Biochemist: A tryptophan stands out on a helix of our target, a DUF1828 domain-containing protein from Marinospirillum sp., and an antibody Fv is built around it.

The target sequence is: MNCEDAGALLNLTCKPVTDGLVFLQSPLSLAFDGSGLGAYVQELGNERYRISDNANTLFAAQTFGMASNAKRADQLQQIARSCKVELSDHGELFTVCKAEELPWFLARFMDAMTRIGQACLPRSGQAI

The starting Fv is: VH: QVQLVQSGAEVKKPGASVKVSCKASGYTFTDYGFSWVRQAPGQGLEWMGVIILNGIKFYAQKLQGRVTMTTDTSTSTAYMELRSLRSDDTAVYYCARNLFWSMDVWGQGTTVTVSS VL: DIQMTQSPSSLSASVGDRVTITCRASEDIDDYLSWYQQKPGKAPKLLIYAAYNLQTGVPSRFSGSGSGTDFTLTISSLQPEDFATYYCQQTYFLYTFGQGTKLEIK

Predicted structure:
């Protein structure tokens, strides 16, 4: 996929990365650091695509001071599964879909990133 | 407690429009999306569309071009407008809150009757 | 479109019976299936999400199972208040409801 093929997917800004890989950026931001919400879309062949955050969601949360522990990992896995998104052992959020499913799965992926970002917000009295 | 309260019943003529409201309370409105589902008399449930957390919308293909779904965060209210009404649009219209893409809380329903 | 087919369309059973309702998807939806109960004149109520997770406040006599294309809702000991219509819904790609199963108490 290139940015000419991506078109106006969900009103996202398309940035080319390399052949078969683009970055789609939302005007929305992650709640804990204000960074742009975006996802990589990689062409896999056979009309399939891989959507990924390149581990940026959890990397940003860790830079912002989120504790990393087994309870937190289980919570984030539950959020990811609820959004039909996989979370790797290395903190990458990703999913694979068909070409016809791409807008729906991309929306679902953005929702997962937003919810994981919300779960990483400091609790009252703990963040400061 | 989480609650969705819908606007009252409506009677419309063919060709008119209807706008149903769904006021949310008991939770942070902007943390969830909304779906609209309708049910014709004696029939099953029919999904109409969804607004997800980041404002992205999907409509059922058969309703595309006739339906508009919006939210107003200042009033914690979701809206569904159906235009160019036909007699087969007679139904009960439900709003539902989406939690992880399941519809976990439903409004009481709004009866819309379309007759000449 | 992912089509959802429920069986049976209607069913009569006695209080205390074990009841099984099935739902088949036209393609693999993993475990992204929800079950709803609807009583006459009322809004649907979520019973089960992600194929087998019981929604808060739902009695433990309700259970769900399946993955891929074949799913079941089971009521282990039917109660008088379980007289209703039951719908499955896929949540994998867009939303599609099954046609419903009407459960009548003998």

Structural biologist: That is Trp104, on a helix that also carries Ala107, Arg108 and Asp111. Every structure and binding outcome here comes from prediction, not measurement. Numbering is sequential along each chain. Antibody residues are marked VH or VL, and unmarked residues are the target's.

Biochemist: The first round makes two swaps in CDR-H2: VH isoleucine 52 to glutamate and VH phenylalanine 58 to threonine. What happens?

Structural biologist: Predicted affinity decreases sharply. In the baseline, VH Ile52 rests on Ala107, while VH Phe58 covers Pro103, Trp104 and Ala107. The variant cannot be placed reliably. Polar side chains probably suit this hydrophobic patch poorly, though the two effects can't be separated.

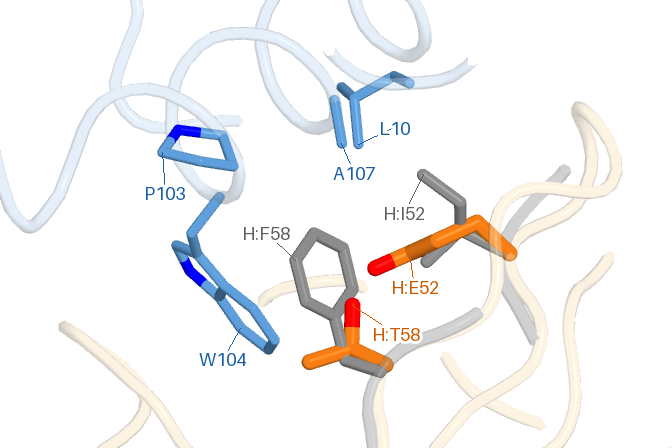
VH Ile52 to Glu and Phe58 to Thr, overlaid on the earlier pose near Pro103, Trp104 and Ala107, with old side chains gray, new ones orange and target residues blue. The close-ups each come from a single predicted structure, whose polar contacts are dashed; the discussion ignores those that don't recur across predictions.

Biochemist: What about VH phenylalanine 58 to proline, with VL tyrosine 95 to arginine?

Structural biologist: The pair is predicted to weaken binding greatly. Both original rings lie against Trp104, and no dependable pose emerges without them. Losing aromatic cover is a plausible cause, but either swap could be responsible.

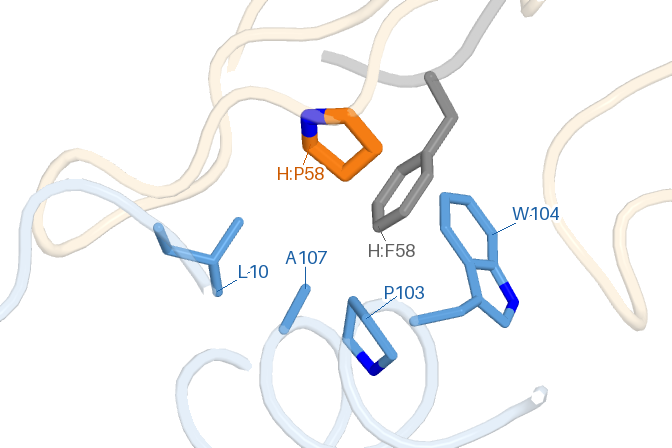
VH Phe58 to Pro, with Leu10, Pro103, Trp104 and Ala107.

Biochemist: And VL aspartate 30 to serine, in CDR-L1?

Structural biologist: Predicted affinity is essentially unchanged. Neither side chain keeps a consistent hold on the target, so the charge seems dispensable in this design. The baseline stays.

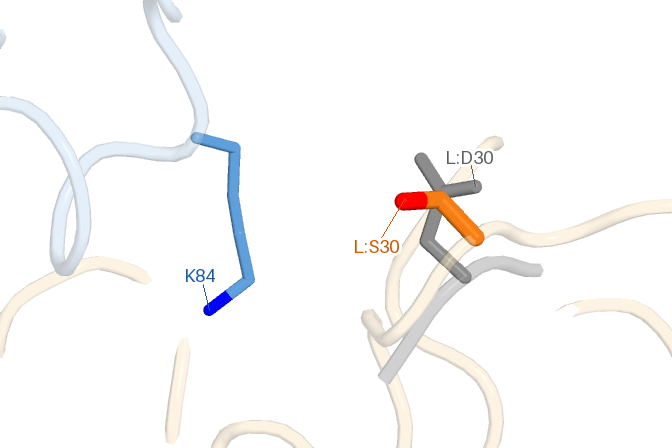
VL Asp30 to Ser, with Lys84.

Biochemist: How does VH aspartate 31 to threonine fare, in CDR-H1?

Structural biologist: That design is less likely to bind, by the model. VH Asp31 only grazes Arg115 and Gln118, yet threonine leaves the pose uncertain. Attraction to the arginine may matter, but such faint contacts explain little.

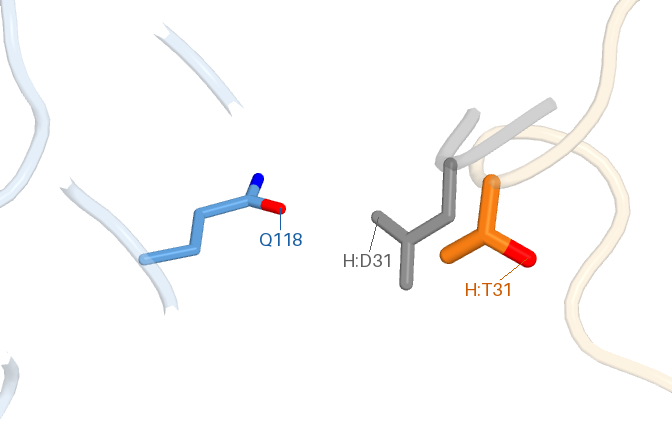
VH Asp31 to Thr, with Gln118.

Biochemist: In CDR-H3, VH tryptophan 101 to tyrosine?

Structural biologist: It is predicted to strengthen binding and becomes the baseline. The tryptophan lies against Trp104, Ala107 and Arg108 and hydrogen-bonds to Asp111. The tyrosine leans on Cys83 instead, and VL Thr91 loses a backbone hydrogen bond to Arg108. The smaller ring may fit more easily, but the contacts don't account for the gain.

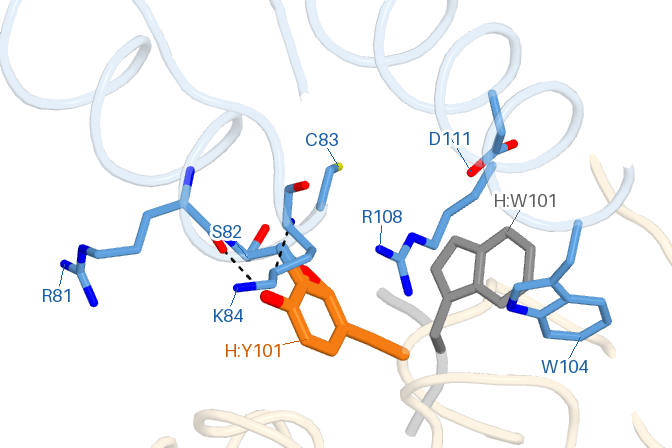
VH Trp101 to Tyr, with Cys83, Trp104, Arg108 and Asp111.

Biochemist: Next, VH phenylalanine 58 to tryptophan?

Structural biologist: Predicted affinity falls steeply. In this baseline VH Phe58 nestles among Leu10, Pro103, Trp104 and Ala107, whereas the variant has no trustworthy pose. The larger ring is probably too bulky for that space.

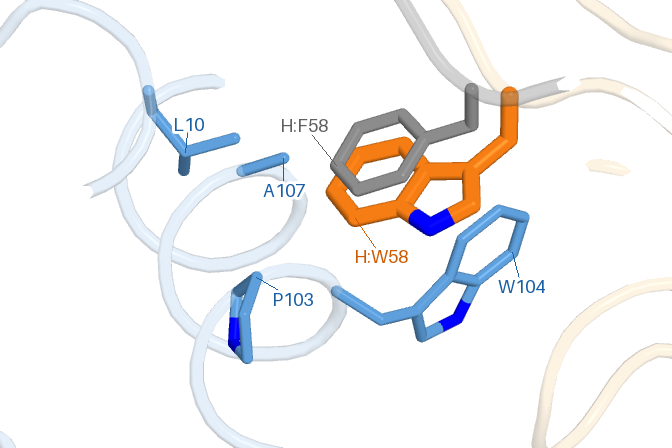
VH Phe58 to Trp, with Leu10, Pro103, Trp104 and Ala107.

Biochemist: And VH phenylalanine 58 to alanine?

Structural biologist: It is far less likely to bind, by the model, and again cannot be placed with confidence. A methyl group could hardly span the same patch. Taken with the tryptophan, this suggests that size matters in both directions.

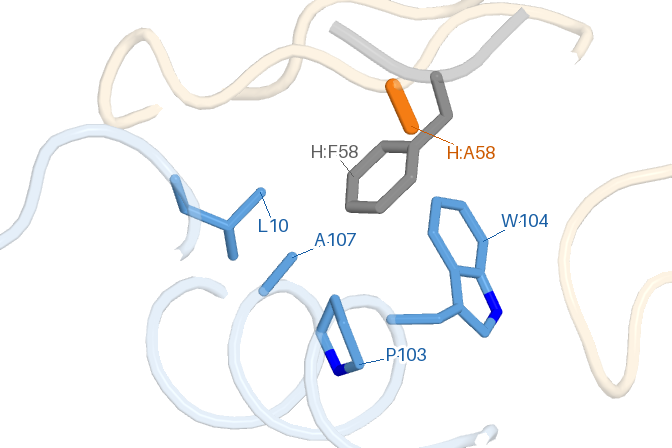
VH Phe58 to Ala, with Leu10, Pro103, Trp104 and Ala107.

Biochemist: This round pairs VH tyrosine 101 to glutamine with VL aspartate 30 to tyrosine. The result?

Structural biologist: Together they are predicted to weaken binding. VH Gln101 trades the ring's packing on Cys83 for a hydrogen bond to the Ser82 backbone. VL Tyr30 reaches Lys84, where the aspartate has no stable contact. The missing VH ring may outweigh both additions, though neither swap is tested alone.

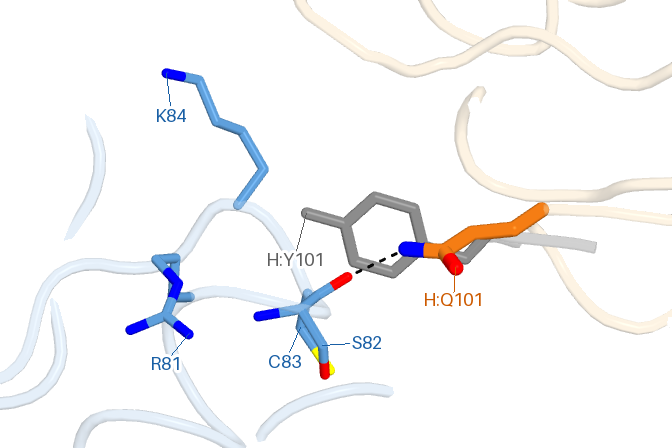
VH Tyr101 to Gln, with Arg81, Ser82, Cys83 and Lys84.

Biochemist: What of VL threonine 91 to asparagine, in CDR-L3?

Structural biologist: Predicted affinity increases, and this is the new baseline. The threonine only brushes Trp104 and Arg108, while the asparagine restores the backbone hydrogen bond to Arg108. VL Asp31 gains a salt bridge with Arg81, and VL Tyr32 bonds to that residue's backbone. VL seems to settle better, even though VL Glu27 approaches the similarly charged Glu100.

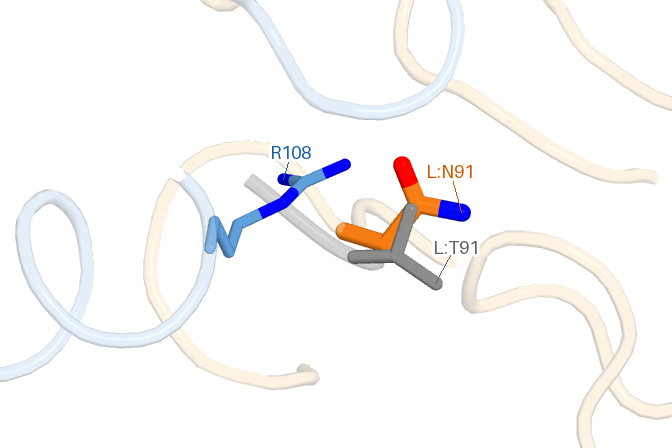
VL Thr91 to Asn, with Arg108.

Biochemist: Then VH tyrosine 101 to phenylalanine?

Structural biologist: The model makes that less likely to bind. In the present baseline, VH Tyr101 contacts Cys83, Trp104 and Arg108 and hydrogen-bonds to Asp111. Phenylalanine shifts from Cys83 to Lys84 and, having no hydroxyl, loses the bond, which probably contributes. A salt bridge from VL Asp30 to Lys84 also disappears.

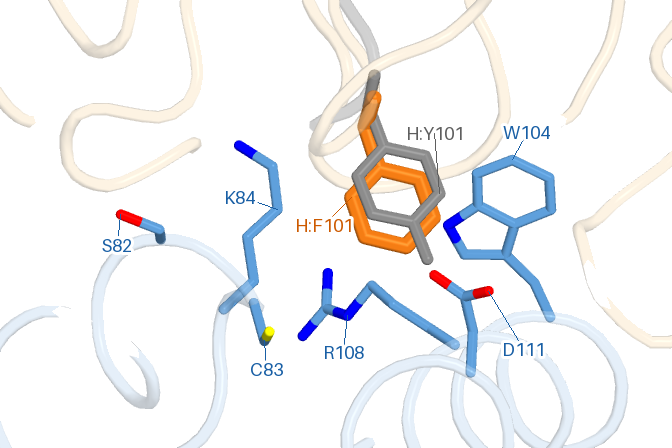
VH Tyr101 to Phe, with Cys83, Lys84, Trp104, Arg108 and Asp111.

Biochemist: How about VH isoleucine 52 to alanine?

Structural biologist: A large decrease in affinity is predicted. The isoleucine sits on Ala107, and with alanine no reliable pose is found. Because Ala107 is so small, the antibody likely has to supply the hydrophobic bulk there.

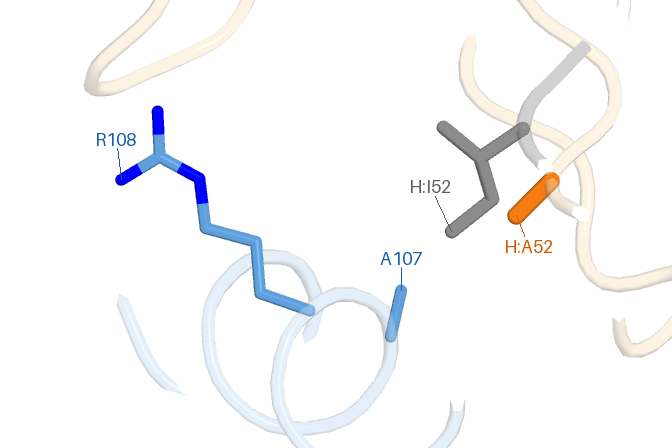
VH Ile52 to Ala, with Ala107 and Arg108.

Biochemist: And VH leucine 53 to glycine, together with VH tyrosine 101 to phenylalanine?

Structural biologist: That combination is predicted to weaken binding severely. VH Leu53 lies across Asp111 and Arg115, but glycine scarcely reaches Asp111. VH Phe101 keeps only its Arg108 contact. The drop exceeds that for phenylalanine alone, suggesting that the leucine adds useful packing, or that glycine loosens the loop.

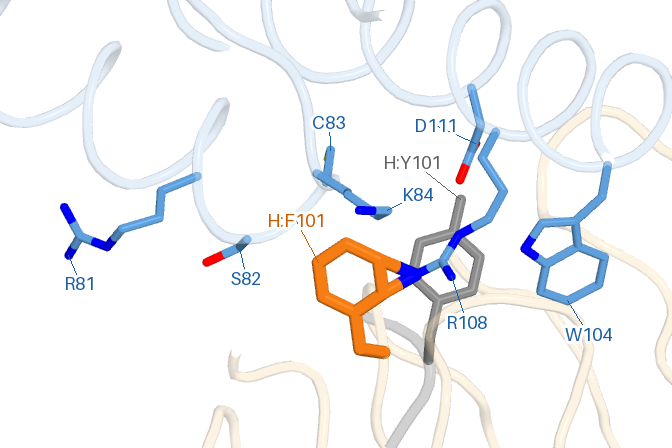
VH Tyr101 to Phe, with Cys83, Trp104, Arg108 and Asp111.

Biochemist: What do VH glycine 55 to isoleucine and VH leucine 99 to isoleucine do?

Structural biologist: The design is more likely to bind, by the model, so both enter the baseline. VH Ile55 reaches Leu28, a hydrophobic loop residue the glycine leaves uncovered. VH position 99 makes no lasting contact either way. VH Ile52 moves from Ala107 to Trp104 and Asp111, and VH Asp31 gains a backbone hydrogen bond to Arg115, while VH Asn54 loses its bond to the Ala107 backbone. The Leu28 contact is a tempting explanation, but the credit can't be divided.

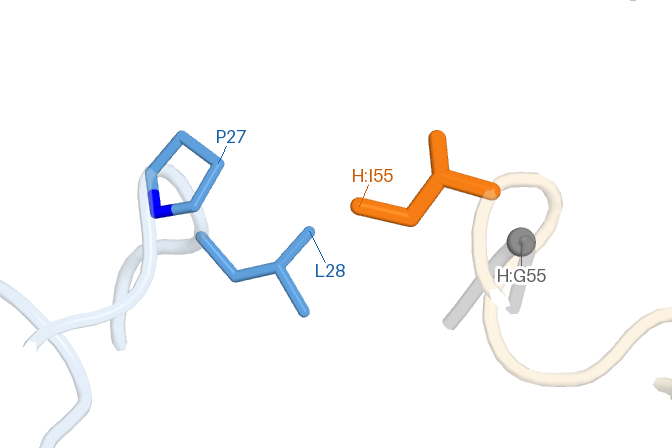
VH Gly55 to Ile, with Pro27 and Leu28.

Biochemist: Now VH phenylalanine 100 to lysine?

Structural biologist: Predicted affinity decreases. The ring rests on Ser82, Cys83 and Arg115, whereas lysine just skims Ser82, and VH Tyr101 slips off Trp104. A flexible positive side chain probably makes a poor substitute beside an arginine, even with a new salt bridge from VL Asp31 to Lys84.

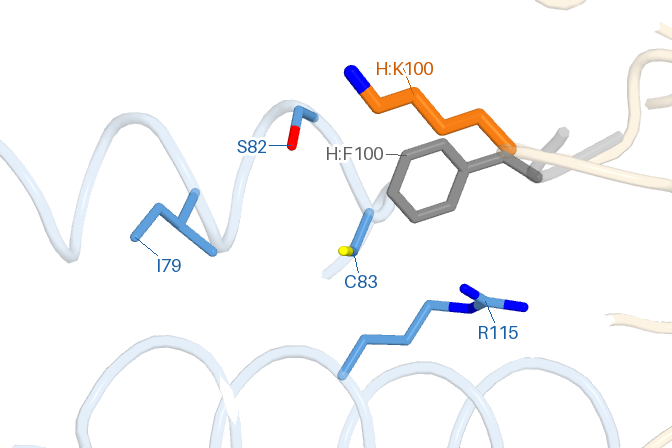
VH Phe100 to Lys, with Ile79, Ser82, Cys83 and Arg115.

Biochemist: And VH valine 50 to methionine?

Structural biologist: It is predicted to weaken binding substantially. Both side chains touch Trp104, but with methionine, VH Ile52 and VH Tyr101 lose their contact with it, and VL Glu27 loses its salt bridge to Lys98. The longer side chain may crowd its neighbors away.

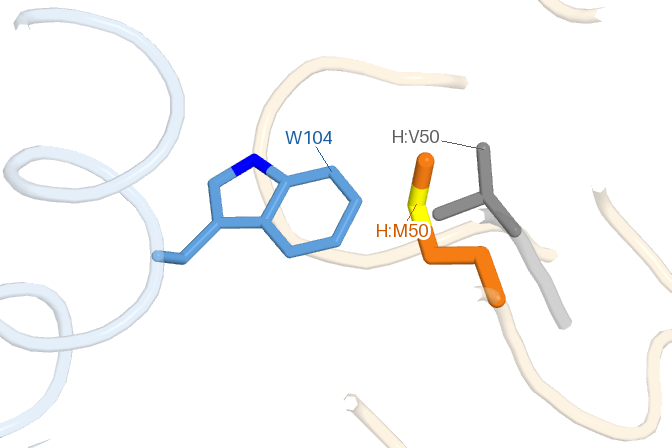
VH Val50 to Met, with Trp104.

Biochemist: Which design comes out best overall?

Structural biologist: The one with VH Ile55, VH Ile99, VH Tyr101 and VL Asn91. Its predicted affinity is far above the starting design's, although confidence in the modelled interface is only moderate.

Its sequence is: VH: QVQLVQSGAEVKKPGASVKVSCKASGYTFTDYGFSWVRQAPGQGLEWMGVIILNIIKFYAQKLQGRVTMTTDTSTSTAYMELRSLRSDDTAVYYCARNIFYSMDVWGQGTTVTVSS VL: DIQMTQSPSSLSASVGDRVTITCRASEDIDDYLSWYQQKPGKAPKLLIYAAYNLQTGVPSRFSGSGSGTDFTLTISSLQPEDFATYYCQQNYFLYTFGQGTKLEIK

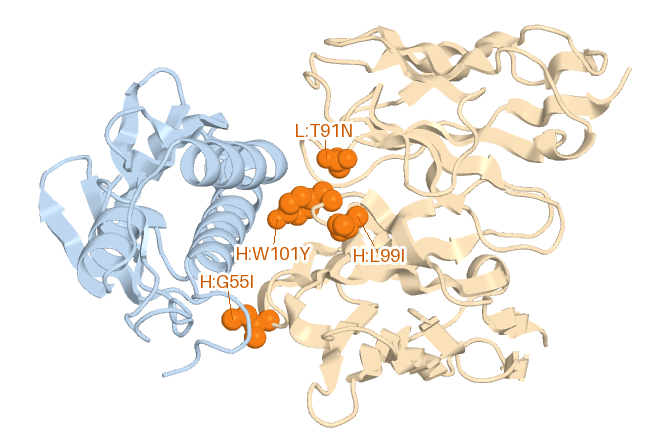
The whole final complex, with the target pale blue, the antibody pale orange and side chains that differ from the start as orange spheres.

Biochemist: So what does this target want from a binder?

Structural biologist: The predictions favor a closely fitted hydrophobic cradle around Trp104 and Ala107: compact valine at VH 50, isoleucine at VH 52 and phenylalanine at VH 58, with VL residues 92 to 95 also enclosing the tryptophan. Leucine at VH 53 and isoleucine at VH 55 extend the cover to Leu28, though neither is tested alone.

In CDR-H3, they favor phenylalanine at VH 100 against Cys83 and Arg115, and tyrosine at VH 101, offering a ring to Arg108 and a hydroxyl to Asp111. At the polar edges, they prefer asparagine at VL 91 near Arg108 and aspartate at VH 31 near Arg115 and Gln118.

They argue against extra bulk at VH 50 or 58, trimming VH 52 or 58, and putting polar or charged side chains in place of the packed hydrophobic ones.